Engineer: The surface our minibinder covers is mainly a helix with several acidic side chains, plus nearby loops, on a CRM domain-containing protein from Nitrosomonadaceae.

The target: MLEITLAHRLSLRSLAHTINPTVIVSKKGLSENIIKELDQRLRNHELIKIRVLIDDRGTREVLFTEICESLMAAPIQHVGKILIIYRPKPEETKNLAKNKFFKKRELRRTKRSFQS

The starting binder, 66 residues long: QLYVKEAHDLEIGGEPYRFLRAYDPGEKRELLLLYRREDPRTLTAYRREGRRLRKFRVPIERVLNQ

Here is the predicted structure of the unmutated complex.
């Protein structure tokens, strides 16, 4: 699963209270379609909420772990029947932005912080 | 030997799994377990460490032989 700092996780927890659940996991578990939907949602929205209709908390905790490992996502919080997960946007998009940014930064390596 | 307290079935990725809640008398703590029903050698244990579950393998004999 994705590792992030404690400070980053707490910041994401705070942000998460403003978003709505976007995926529902039924009592039967994680279908292949649900796993694909979660991956797609994470590509578009780095932080998402999952409503899990399973009553047993231990089962929800195990699913939380498995979801995050399968999707390379960070577990943010499990509250009630809600799981909150985070995964930064696809590397292709970041690579393109990083290549432009890297080129600009290399030309201007200073401590100006670049607040233009 | 783990003492199974609760069990139920679910699907993960279209595959049939079984979840177990069990007590470990040696460690005096609860363990959560998951295995693919078609291959019990996939038995995986989860132990709470802080805010996360740490995943580790256990011999199937700790559950199925008892």
């Amino acid at each position: 699963m994705l590792e992030i700092t404690l400070a980053h996780r707490l910041s994401l927890r705070s942000l998460a209270h403003t978003i709505n659940p976007t995926v529902i996991v039924s009592k039967k578990g994680l279908s292949e379609n649900i796993i694909k939907e979660l991956d797609q949602r994470l590509r578009n929205h780095e932080l998402i909420k999952i409503r899990v209709l399973i009553d047993d908390r231990g089962t929800r905790e195990v699913l939380f772990t498995e979801i995050c490992e399968s999707l390379m996502a960070a577990p943010i919080q499990h509250v009630g029947k809600i799981l909150i997960i985070y995964r930064p946007k696809p590397e292709e998009t970041k690579n393109l932005a990083k290549n432009k940014f890297f080129k600009k930064r290399e030309l201007r390596r200073t401590k100006r912080s670049f607040q233009s | 030997q783990l003492y199974v307290k609760e069990a139920h079935d679910l699907e993960i990725g279209g595959e049939p799994y079984r979840f177990l809640r069990a007590y470990d008398p040696g460690e005096k703590r609860e363990l959560l377990l998951l295995y693919r029903r078609e291959d019990p050698r996939t038995l995986t244990a989860y132990r709470r460490e802080g805010r996360r579950l740490r995943k580790f393998r256990v011999p199937i004999e700790r559950v199925l032989n008892q």

Analyst: Every structure and outcome here is a prediction, with no binding measurements behind it.

Engineer: What does the first round, R48K/R51Y/K55V, do?

Analyst: Binder Arg48 starts out salt-bridged to target Glu61, and binder Lys55 to target Glu66 and Glu69. Binder Arg51 sits near target Arg9 and Arg13. The variant ranks far lower. Those bridges vanish, probably outweighing any relief of repulsion at position 51.

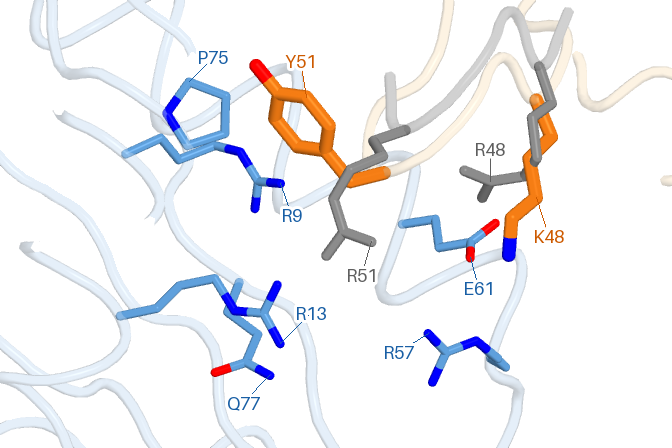
R51Y/R48K near target Arg9, Arg57 and Glu61, with old side chains gray, new ones orange and target residues blue. Here and below, any dashes link polar atoms that lie close in one sampled model; a bond that most other predictions lack is treated as absent in the text.

Engineer: And L10F/R51W/R52K?

Analyst: Binder Leu10, on the first strand, touches target Leu63, while the arginines reach target Met1, Glu3, Arg9 and Pro75. This ranks lower than the start. Binder Phe10 shifts to target Thr59, which binder His8 loses, so the ring may crowd its neighbor.

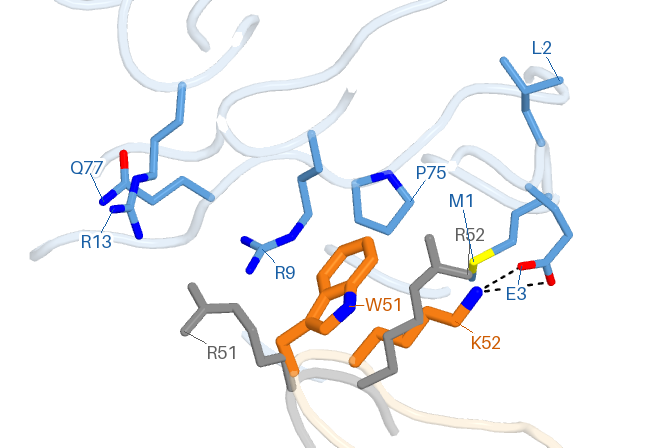
R52K/R51W beside target Glu3, Arg9 and Pro75.

Engineer: What about E11Y/R21Y/L32A/R52Y?

Analyst: Binder Glu11 makes backbone hydrogen bonds with target Lys28 and Leu30, binder Leu32 covers target Gly58 and Val62, and the arginines pair with target Asp56 and Glu3. The set is predicted to destabilize the complex greatly. No reliable pose emerges, so the cause is unclear.

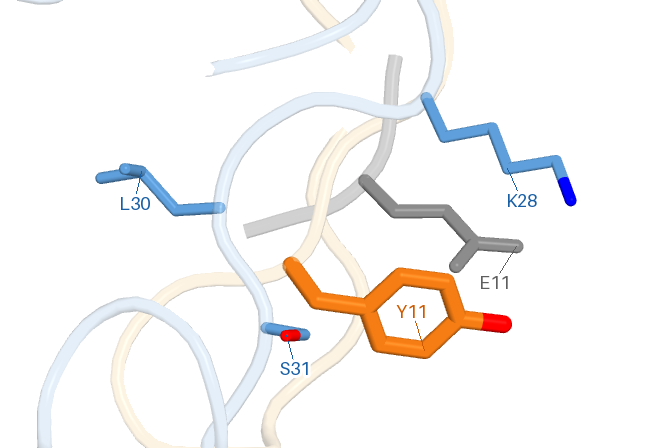
E11Y beside target Lys28, Leu30 and Ser31.

Engineer: How does E6N/R37P/L53I fare?

Analyst: Binder Glu6 lies near target Asp56, binder Arg37 has no steady contact, and binder Leu53 rests against target Glu61 and Val62. It ranks higher, becoming the best design so far. Binder Ile53 keeps target Glu61, and the first strand gains packing on target Leu30, Ser31 and Thr59. Removing repulsion between acids may help, though no mutation is isolated.

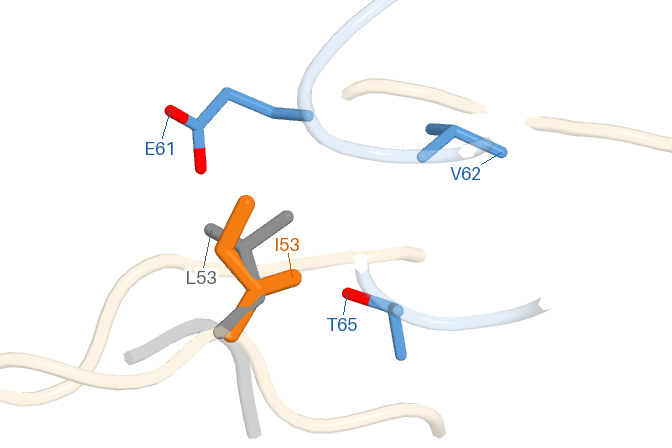
L53I near target Glu61, Val62 and Thr65.

Engineer: Building on that, E11D/R51M/I53V?

Analyst: Binder Glu11 now lies against target Leu30 and Ser31; the other two touch target Arg9 and Glu61. The ranking is far lower. Binder Asp11 keeps the backbone bonds but loses the packing, suggesting length matters. Binder Met51 also reaches target Leu6, and binder Val53 moves to target Thr65.

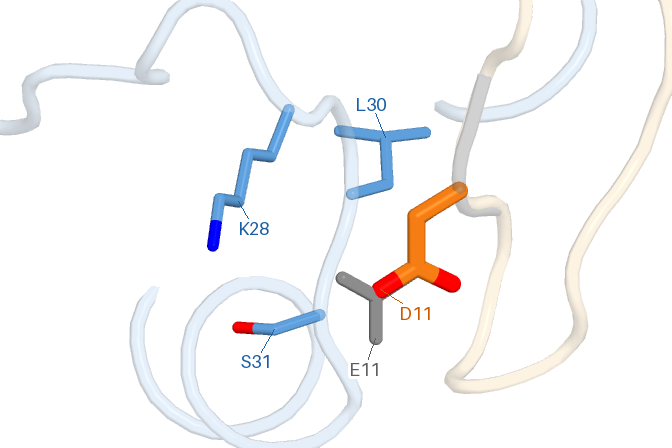
E11D with target Lys28, Leu30 and Ser31.

Engineer: And L10I/E11P/R48K?

Analyst: Binder Leu10 covers target Thr59 and Leu63, binder Glu11 pairs with the target loop, and binder Arg48 bridges to target Glu61. Strong destabilization is predicted, with no dependable placement. Proline lacks a backbone amide hydrogen, so it could break the pairing.

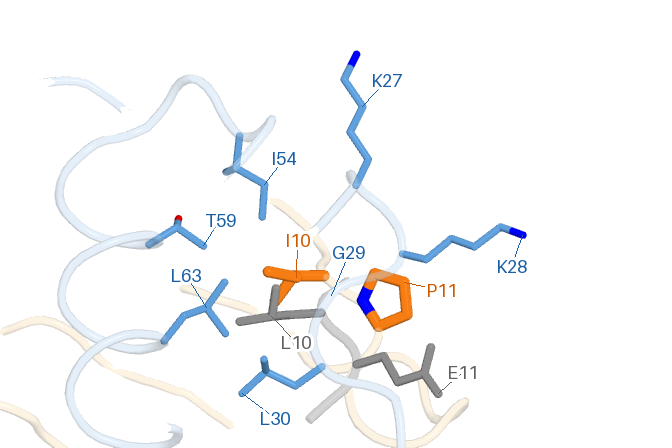
E11P/L10I near target Lys28, Leu30 and Leu63.

Engineer: What happens with H8N/F19Y/I53L?

Analyst: Binder His8 hydrogen-bonds to target Thr59, binder Phe19 covers target Gly58, Thr59 and Val62, and binder Ile53 meets target Glu61. This ranks far lower, and its pose is uncertain. The starting binder tolerates Leu53, which points to the other two mutations.

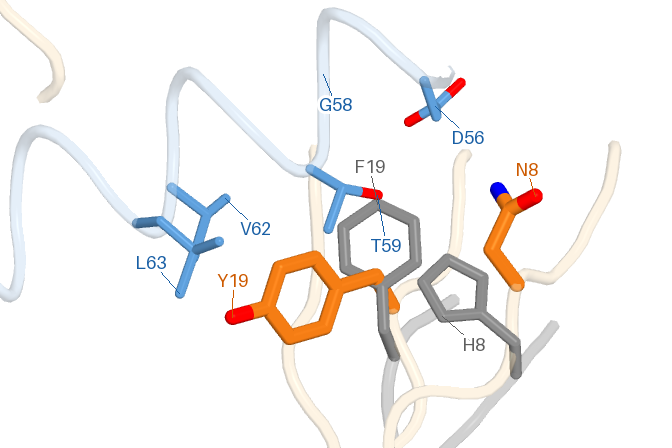
F19Y/H8N around target Gly58, Thr59 and Val62.

Engineer: And H8N/E11W/G13F/F19H?

Analyst: Binder His8 and Phe19 meet target Thr59, while binder Glu11 and Gly13 bond to the backbone of target Leu30. The complex is predicted to be much less stable. Without a trustworthy structure, I can only infer that the helix contacts, loop contacts or both suffer.

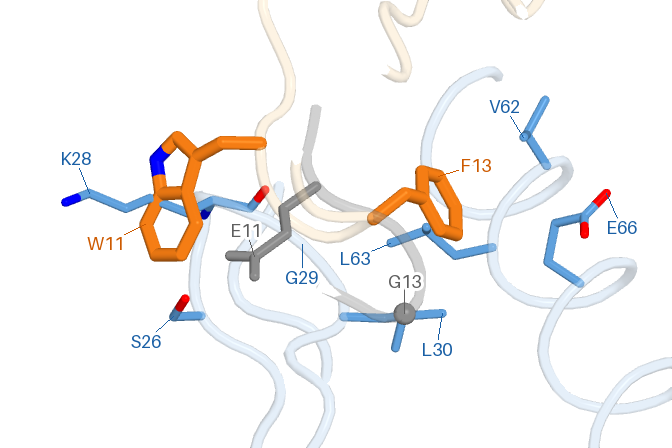
G13F/E11W laid onto the earlier design's pose, near target Lys28 and Leu30.

Engineer: What comes of E15R/F19L/L32Y?

Analyst: Binder Glu15 has no steady partner; binder Phe19 and Leu32, on the second and third strands, share target Gly58 and Val62. The mutations are predicted to stabilize the complex, and all carry forward. Binder Tyr32 keeps that packing and hydrogen-bonds to target Asp56, while binder Leu19 touches target Thr59 and Val62. The smaller leucine may make room for tyrosine. Meanwhile, binder Arg21 loses its salt bridge, and binder Ile12 leaves target Leu63.

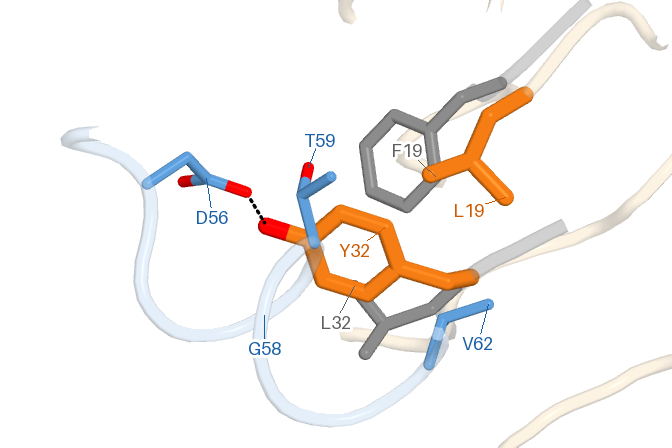
L32Y/F19L with target Asp56, Gly58, Thr59 and Val62.

Engineer: From there, L10Q/I12L/R52I/K55I?

Analyst: Binder Leu10 and Ile12 touch target Thr59, Leu63 and Glu66; binder Arg52 and Lys55 bridge to target Glu3, Glu66 and Glu69. It ranks far lower and cannot be placed reliably. Losing a hydrophobic contact and positive charges could both hurt.

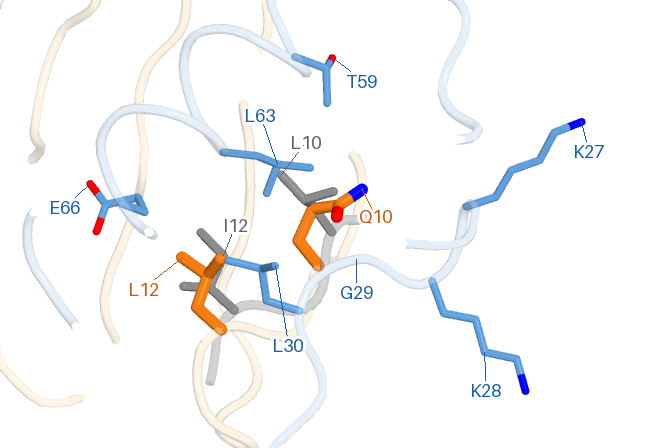
L10Q/I12L near target Thr59, Leu63 and Glu66.

Engineer: How about L2Y/V4I/I12V/R29Q?

Analyst: Of these, only binder Ile12 has a steady contact, with target Glu66. The variant ranks higher and becomes the best design so far. Binder Val12 keeps that contact, the others gain none, and binder Lys55 leaves target Thr65. The contacts do not explain the gain.

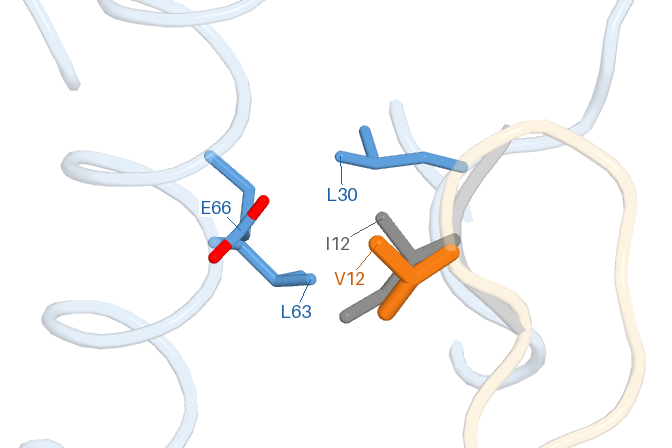
I12V among target Leu30, Leu63 and Glu66.

Engineer: And L10M/E11Q/Y46K?

Analyst: Binder Leu10 and Glu11 hold the target's helix and loop. Binder Tyr46, on the fourth strand, lies across target Val62, Thr65 and Glu66, hydrogen-bonding to the last. This ranks far lower, with no convincing pose. Lysine may substitute poorly for the broad ring, though any of the three could be responsible.

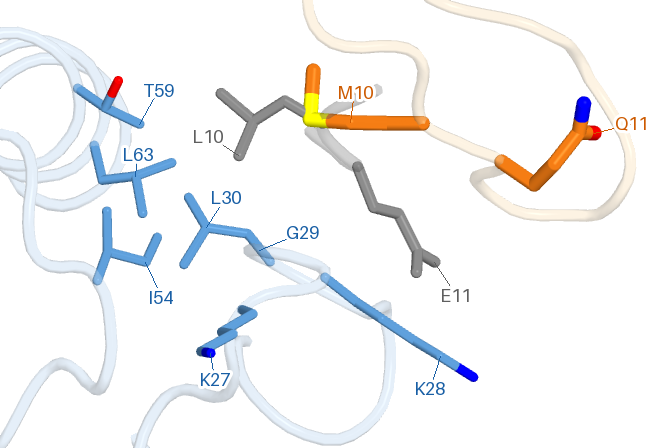
L10M/E11Q laid onto the earlier design's pose, near target Leu30, Thr59 and Leu63.

Engineer: What does R21Y/Y32I/Y46L do?

Analyst: Binder Arg21 only grazes target Asp56, while the tyrosines cover the helix and hydrogen-bond to target Asp56 and Glu66. It is predicted to destabilize the complex severely. The pose is unresolved, but neither aliphatic replacement can supply those bonds, a plausible cause.

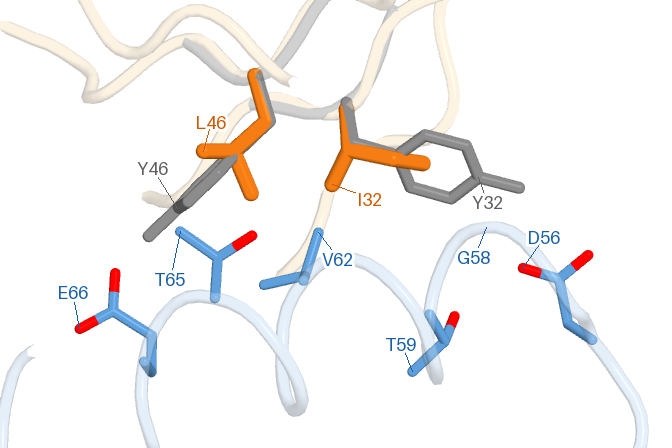
Y32I/Y46L laid onto the earlier design's pose, near target Asp56, Val62 and Glu66.

Engineer: And L10Y/V12Y/G14L?

Analyst: Binder Leu10 and Val12 touch the target helix, and binder Gly14 bonds to the backbone of target Leu30. The ranking is much lower. Both tyrosines contact the target loop instead, one only faintly, while binder Leu14 and Glu11 lose their bonds to target Leu30. Added bulk probably disturbs the pairing.

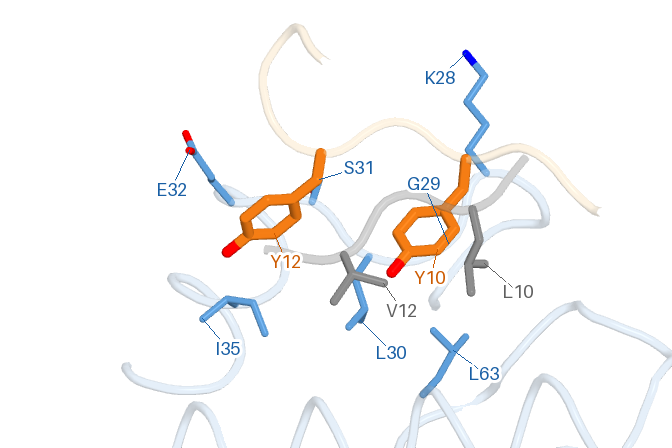
L10Y/V12Y near target Lys28, Gly29, Leu30 and Leu63.

Engineer: What about G13L/R51S/I53F?

Analyst: Binder Gly13 bonds to target Leu30, binder Arg51 now lacks steady contacts, and binder Ile53 brushes target Glu61 and Thr65. The ranking is essentially unchanged, so these are not kept. Binder Leu13 retains the bond and reaches target Ile35 and Ser70; binder Phe53 covers target Gly58, Glu61 and Val62. Extra packing apparently need not bring a gain.

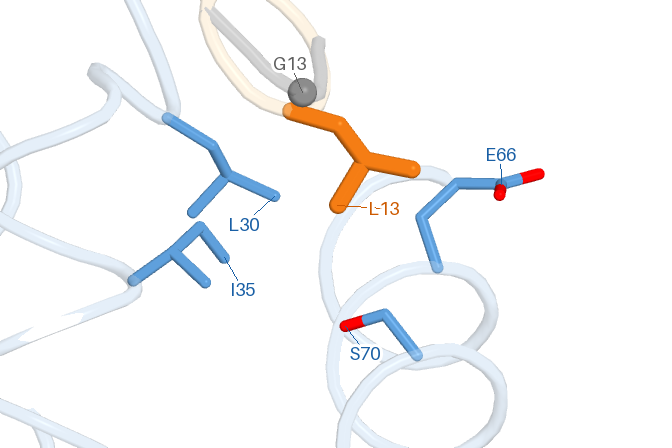
G13L with target Leu30, Ile35 and Ser70.

Engineer: And Y46F/I53H/K55H?

Analyst: Binder Tyr46 and Lys55 both engage target Glu66, the lysine also reaches target Glu69, and binder Ile53 skims the helix. This ranks far lower. The replacements still touch the helix, but the hydrogen bond and salt bridges disappear, the likely cost. Binder Leu10 and Tyr32 also lose some packing, while binder Leu34 gains some.

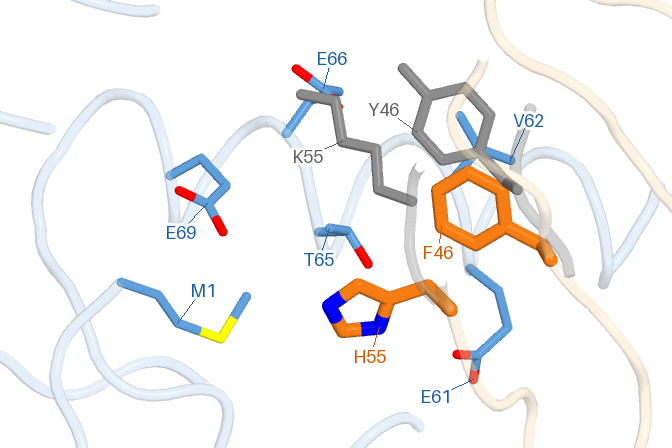
Y46F/K55H near target Thr65, Glu66 and Glu69.

Engineer: Which design is best overall?

Analyst: The one combining E6N/R37P/L53I, E15R/F19L/L32Y and L2Y/V4I/I12V/R29Q. It ranks far higher than the start, with a confidently predicted interface.

Its sequence: QYYIKNAHDLEVGGRPYRLLRAYDPGEKQELYLLYRPEDPRTLTAYRREGRRIRKFRVPIERVLNQ

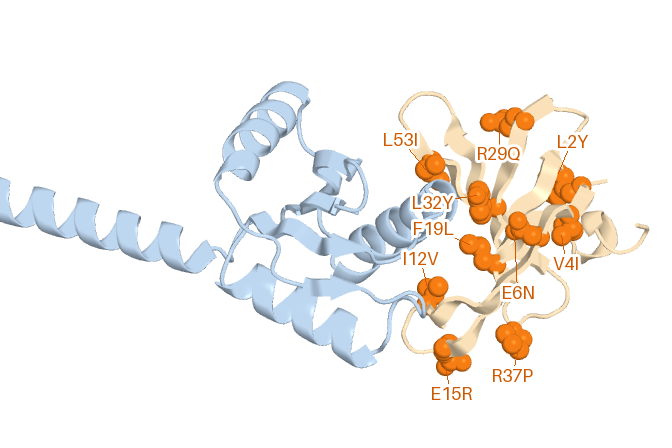
The whole final complex, target pale blue and binder pale orange, with side chains that differ from the start as orange spheres.

Engineer: What does this target want from a binder?

Analyst: The predictions favor backbone pairing from binder Glu11, Gly13 and Gly14 to the target loop at Lys28 and Leu30. Along the target helix, they favor binder His8 and modest aliphatic side chains at binder positions 10, 12 and 19. The target's acids suit hydrogen-bonding tyrosines at binder positions 32 and 46, and salt bridges from binder Arg48 and Lys55.

Because the mutations come in groups, single-position lessons remain inferences. Still, the predictions argue against removing those polar partners, placing an acid near target Asp56, putting aspartate or proline at binder position 11, or crowding binder positions 10 and 12 with aromatic rings.